# Shaping a minibinder for a DH domain-containing protein

A phenylalanine sits amid a largely helical site on the target, a DH domain-containing protein, with hydrophobic and acidic side chains for neighbours. The binder facing it has 70 residues and three helices. Every structure and outcome here is a model's prediction rather than an experimental result.

Target sequence: LSVLQSSSPSGRRSSSDMAHEAAECRKESILEFVNTEASYGEDLRIIKEEFYLPMQAAGLLTQEQLLGVFSNIQELIDLNENFLEILQEEIDQAFDQVRALRSASLPL

Starting binder: MSKKERKREKRKKKYRKKMRKLLKKILKNPSSEELKELGKVMEEFLEVMAEDYGIDYKRQKKNVEKIFFN

Each design is compared with the baseline, the best binder so far.

## Design 1: Valine in place of Tyr53

Binder Tyr53, in helix 2, rests against target Thr36, Ser39, Tyr40 and Asp43, hydrogen bonding to Asp43 and the backbone of Ser39 and Tyr40. Can a valine variant out-bind the baseline?

Result: No, it is predicted to fall short. No reliable pose emerges. Valine probably lacks the reach to cover this patch, and its side chain cannot form hydrogen bonds.

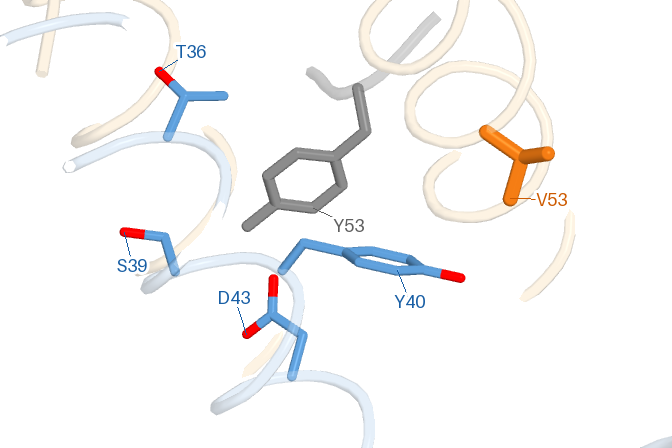
Valine (orange) in place of Tyr53 (gray), laid onto the earlier pose, with target Thr36, Ser39, Tyr40 and Asp43 (blue). The close-ups each come from a single predicted structure, whose polar contacts are dashed; a bond that most other predictions lack is treated as absent in the text.

## Design 2: Isoleucine in place of Tyr53

Is isoleucine bad news for binding when it replaces the same binder tyrosine, beside target Tyr40 and Asp43?

Result: Yes, predicted binding suffers. The binder's placement is again uncertain. Isoleucine is larger than valine, but apparently no substitute for an aromatic ring tipped with a hydroxyl.

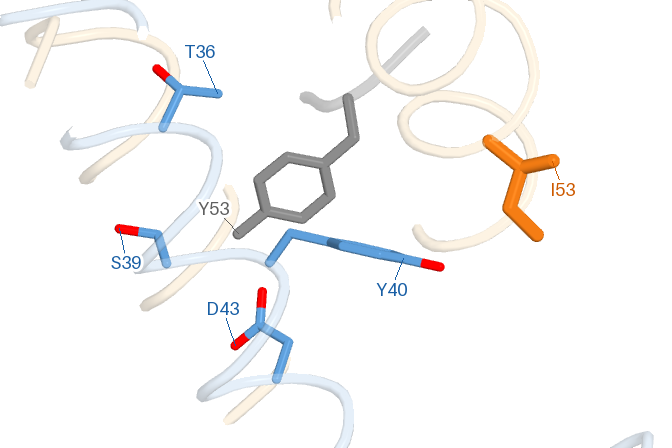
Isoleucine in place of Tyr53, laid onto the earlier pose, with target Thr36, Ser39, Tyr40 and Asp43.

## Design 3: Tyrosine in place of Ile67

Binder Ile67, in helix 3, leans on target Gln65. If we introduce tyrosine, should we expect improvement?

Result: No, expect a decline. There is no dependable pose to explain it, though a long, rigid ring may fit poorly where a compact hydrophobic group sits.

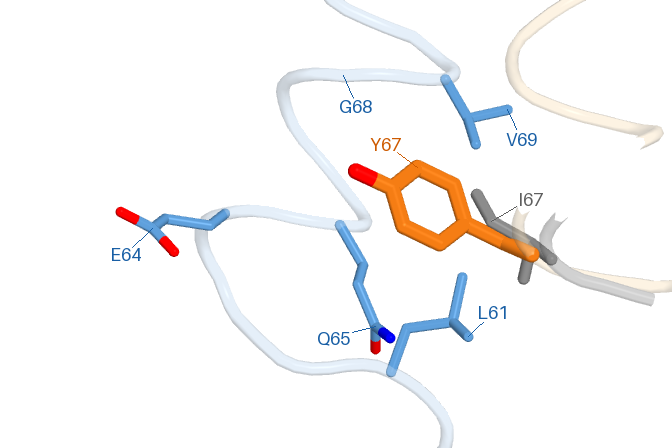
Tyrosine in place of Ile67, with target Leu61, Glu64, Gln65, Gly68 and Val69.

## Design 4: Valine in place of Met49

Binder Met49, in helix 2, touches target Tyr40 and Asp43. Suppose you are deciding whether to order the valine variant: does it bind better or worse than the baseline?

Result: Much worse; predicted binding drops sharply. The model cannot place the binder with confidence. In this particular sequence, the interface may depend on the packing that methionine's long side chain supplies.

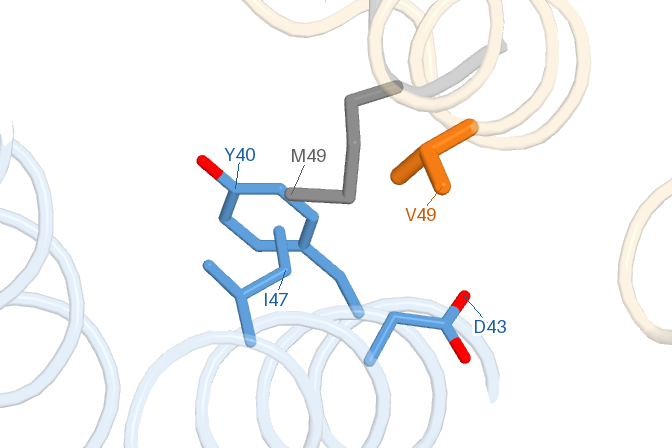
Valine in place of Met49, with target Tyr40, Asp43 and Ile47.

## Design 5: Aspartate in place of Gln60

Binder Gln60, in helix 3, hydrogen bonds to Ser71 in a target loop. Is the aspartate variant going to bind worse?

Result: Yes, it is predicted to be worse. Its pose is unresolved. Aspartate is shorter, negatively charged and unable to donate a side-chain hydrogen bond, which may leave it poorly matched to nearby backbone carbonyls.

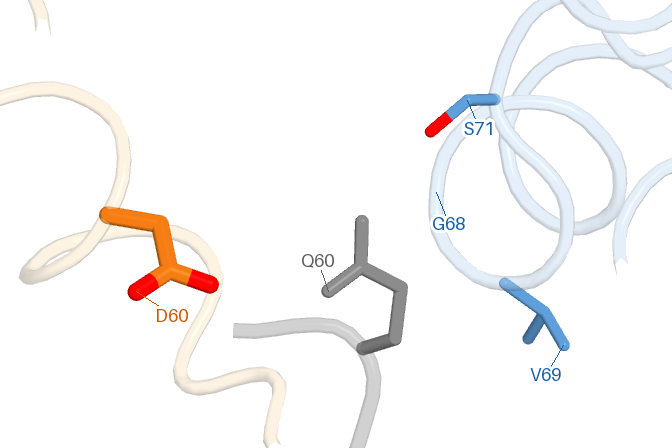
Aspartate in place of Gln60, laid onto the earlier pose, with target Gly68, Val69 and Ser71.

## Design 6: Arginine in place of Leu23

Binder Leu23, in helix 1, lies against target Pro54 and Met55. Can an arginine variant out-bind the baseline?

Result: No, it falls short in the prediction, and the starting binder remains the baseline. No trustworthy arrangement appears. Placing a charge against these nonpolar target residues is probably costly.

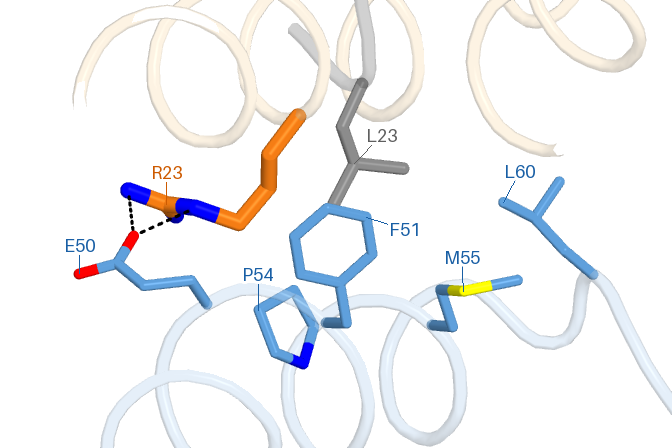
Arginine in place of Leu23, with target Glu50, Phe51, Pro54, Met55 and Leu60.

## Design 7: Glutamate in place of Val48, asparagine in place of Gln60

Binder Val48, in helix 2, has no lasting contact with the target, while binder Gln60 hydrogen bonds to target Ser71. Is this pair of mutations bad news for binding?

Result: No, good news: predicted binding rises, and both mutations join the baseline. Binder Asn60 keeps the bond to target Ser71 and adds one to the backbone of Val69. Binder Glu48 makes no steady contact, while binder Met42 now reaches target Met55. A short, neutral amide may suit this backbone better than aspartate does, but neither mutation is tested alone, so neither can take the credit.

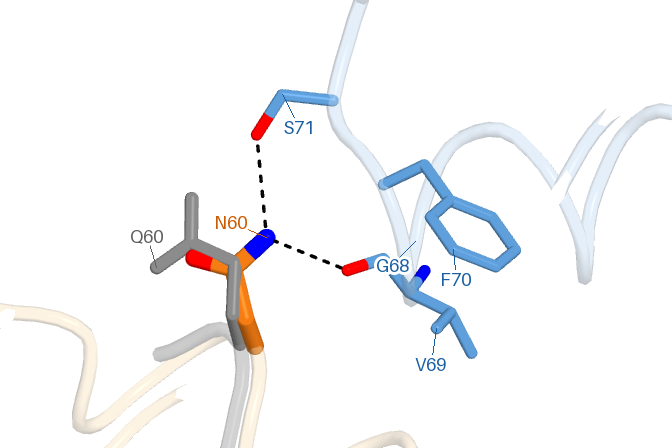
Asparagine in place of Gln60, with target Gly68, Val69, Phe70 and Ser71.

## Design 8: Phenylalanine in place of Met19

Binder Met19, in helix 1, meets target Phe51, the phenylalanine amid the site. If we give it an aromatic partner, should we expect improvement?

Result: Yes, improvement is expected, and the mutation is carried forward. The new ring contacts both Phe51 and Met55 on the target, plausibly covering this hydrophobic surface more fully. Binder Arg16 also gains contact with target Phe51, and binder Leu46 with target Ile47, although binder Lys12 loses a salt bridge to target Glu42.

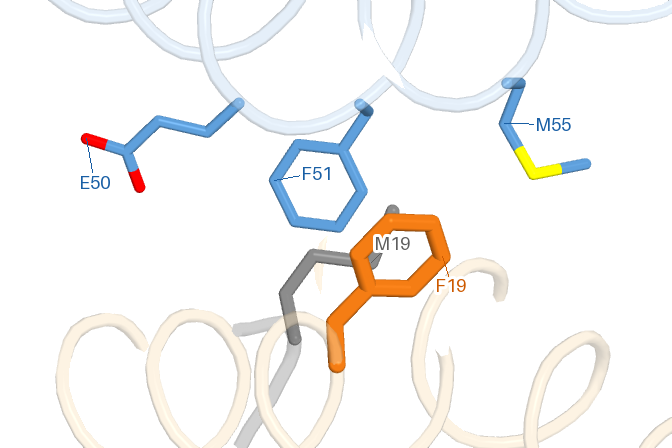
Phenylalanine in place of Met19, with target Glu50, Phe51 and Met55.

## Design 9: Glutamine in place of Ile67

Binder Ile67 still rests on target Gln65. Is a glutamine variant going to bind worse?

Result: Yes, far worse in the prediction. The pose shifts, leaving binder Gln67 just grazing target Leu79 and Asn82, and binder Leu23 trades target Pro54 for Met55. Taken with the tyrosine variant, this suggests that the position prefers a compact, nonpolar side chain.

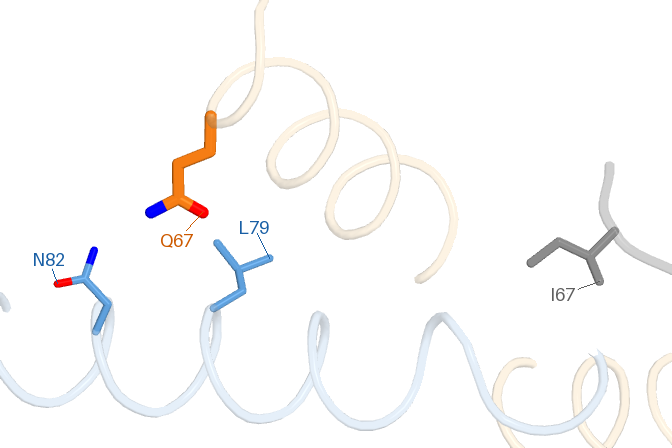
Glutamine in place of Ile67, with the old binder laid onto the new pose, beside target Leu79 and Asn82.

## Design 10: Glutamine in place of Val64

Binder Val64, in helix 3, nestles against target Val69. If you order the glutamine variant, should it bind better or worse than the baseline?

Result: Much worse; computed binding falls steeply. The binder shifts here too, and its Gln64 lies against target Asn72. A longer, polar side chain probably disrupts the close hydrophobic fit between the valines.

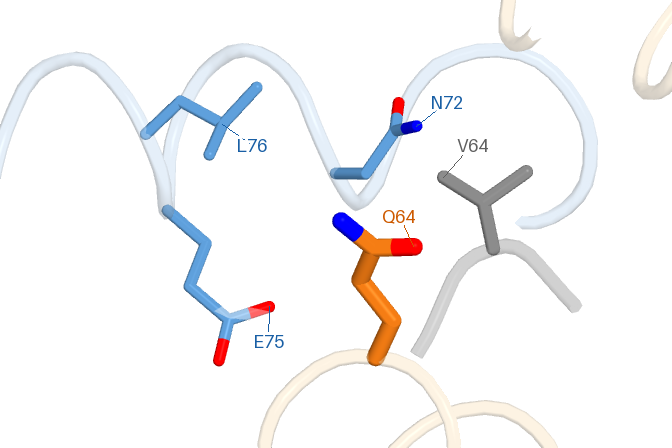
Glutamine in place of Val64, with the old binder laid onto the new pose, beside target Asn72, Glu75 and Leu76.

## Design 11: Phenylalanine in place of Ile55, aspartate in place of Asn63

Binder Ile55, in a loop, touches target Tyr40. Binder Asn63, in helix 3, sits against target Gly68 and hydrogen bonds to its backbone. Can the double variant out-bind the baseline?

Result: No, it is predicted to fall far short. Both new residues keep their packing partners, but binder Asp63 lacks the backbone bond, and binder Asn60 loses its bonds to target Gly68, Val69 and Ser71. Losing this network may outweigh the packing gained elsewhere, though the effects of the two mutations cannot be separated.

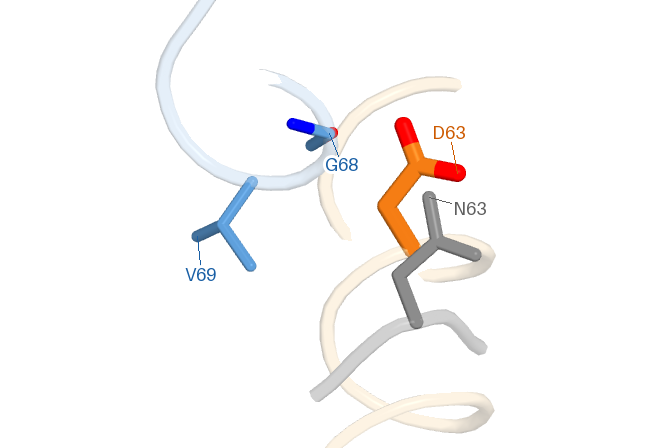
Aspartate in place of Asn63, with target Gly68 and Val69.

## Design 12: Methionine in place of Leu35

Binder Leu35, in helix 2, contacts Leu60 in a target loop. Is methionine bad news for binding?

Result: No, the prediction is neutral, and the baseline keeps leucine. Methionine only brushes target Leu60, and binder Leu46 loses touch with target Ile47. These contacts seem to contribute little here.

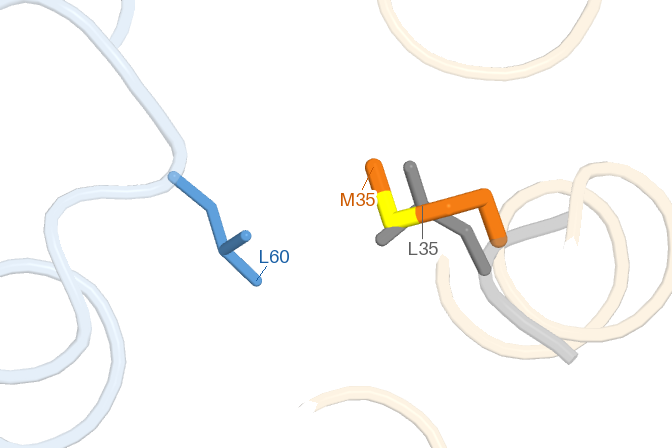
Methionine in place of Leu35, with target Leu60.

## Design 13: Isoleucine in place of Phe19

Binder Phe19 spans target Phe51 and Met55. If we introduce isoleucine, should we expect the binder to improve?

Result: No, expect a large decline. The model finds no convincing pose. Hydrophobicity alone seems insufficient: isoleucine branches near the backbone and may lack the reach of either methionine or phenylalanine.

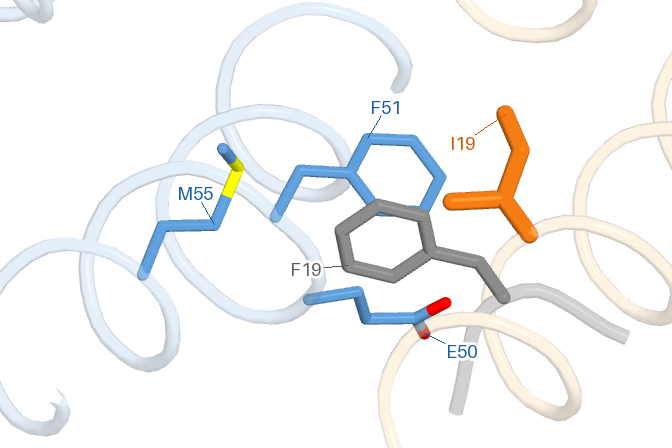
Isoleucine in place of Phe19, with target Glu50, Phe51 and Met55.

## Design 14: Valine in place of Met49

In the current baseline, binder Met49 touches target Tyr40, Asp43, Leu44 and Ile47. If you order the valine variant now, should it bind better or worse?

Result: Better; predicted binding improves, and valine enters the baseline. It touches only target Asp43, so the contacts do not explain the gain. The same mutation fares far worse in design 4, before the binder has Phe19, Glu48 and Asn60. Those changes may secure the interface enough to make methionine's reach unnecessary.

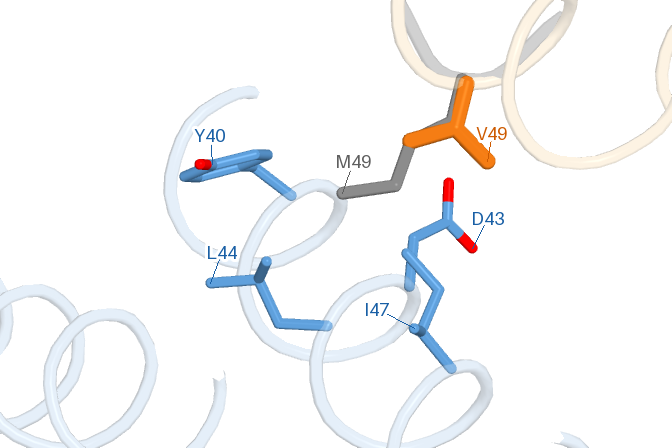
Valine in place of Met49, with target Tyr40, Asp43, Leu44 and Ile47.

## Design 15: Leucine in place of Phe68

Binder Phe68, in helix 3, presses against target Met55 and Leu61. Is the leucine variant going to bind worse?

Result: Yes, modelled binding is far worse. The binder's position becomes uncertain. Leucine keeps the hydrophobic character but is probably too small to bridge these target residues as the ring does.

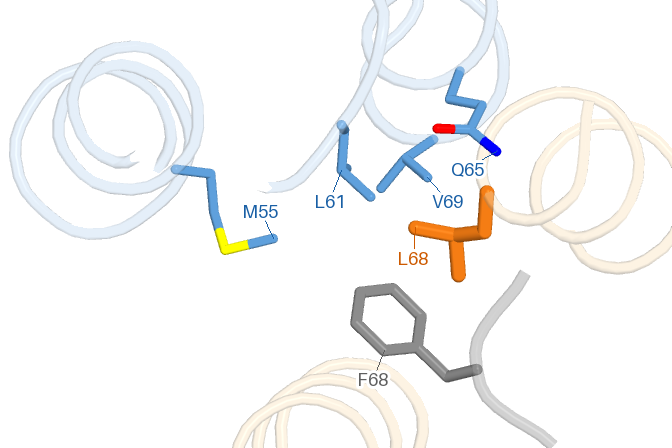
Leucine in place of Phe68, laid onto the earlier pose, with target Met55, Leu61, Gln65 and Val69.

## Design 16: Valine in place of Leu27

Binder Leu27, in helix 1, rests on target Ala58. Can a valine variant out-bind the baseline?

Result: No, it is predicted to tie, so leucine stays. Valine scarcely reaches target Ala58, and binder Leu38 loses contact with target Met55. This edge of the interface appears to tolerate looser packing.

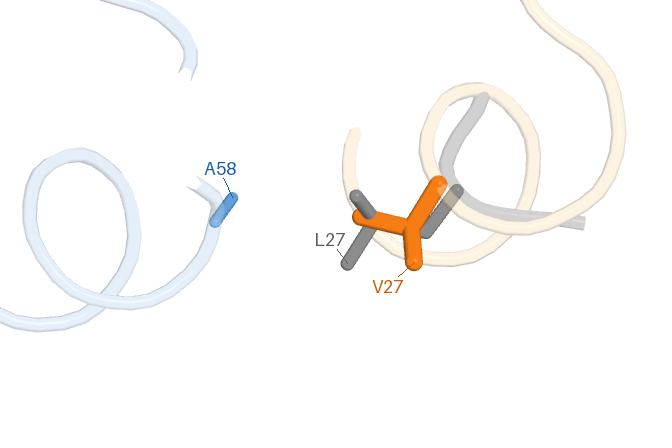
Valine in place of Leu27, with target Ala58.

## What this target wants from a binder

The best binder overall is design 14, which is predicted to bind far better than the start, with a confidently modelled interface. It carries phenylalanine in place of Met19, glutamate in place of Val48, valine in place of Met49 and asparagine in place of Gln60.

Final binder: MSKKERKREKRKKKYRKKFRKLLKKILKNPSSEELKELGKVMEEFLEEVAEDYGIDYKRNKKNVEKIFFN

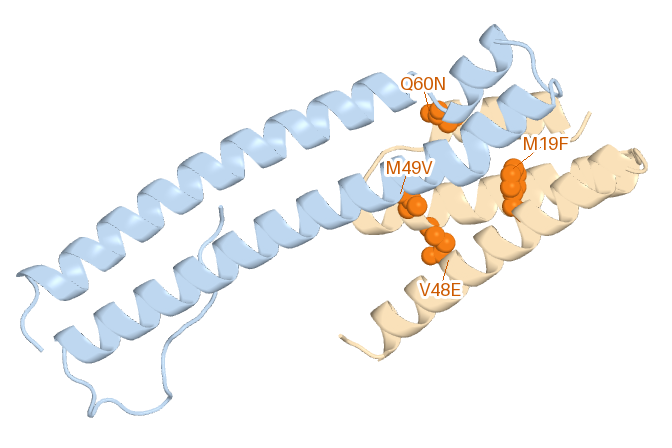
The final complex, with the target pale blue, the binder pale orange and the side chains that differ from the start as orange spheres.

The predictions favor an aromatic anchor on each binder helix: Phe19 against target Phe51 and Met55, Tyr53 packing and hydrogen bonding around target Tyr40 and Asp43, and Phe68 against target Met55 and Leu61. Along helix 3, they favor compact hydrophobic residues at binder positions 64 and 67. They also point to neutral amides at 60 and 63, facing the target from Gly68 to Ser71, although that evidence comes partly from paired mutations. Binder Lys12 and Arg16 form salt bridges with target Asp43 and Glu50, but their importance is untested.

Binder positions 27 and 35 tolerate the conservative swaps tried, while valine at 49 is favored only in the improved background, so a mutation can merit a second look once other positions change. The predictions argue against replacing the aromatic anchors with smaller aliphatic residues, and against arginine at binder position 23, aspartate at 60, glutamine at 64 or 67, and tyrosine at 67.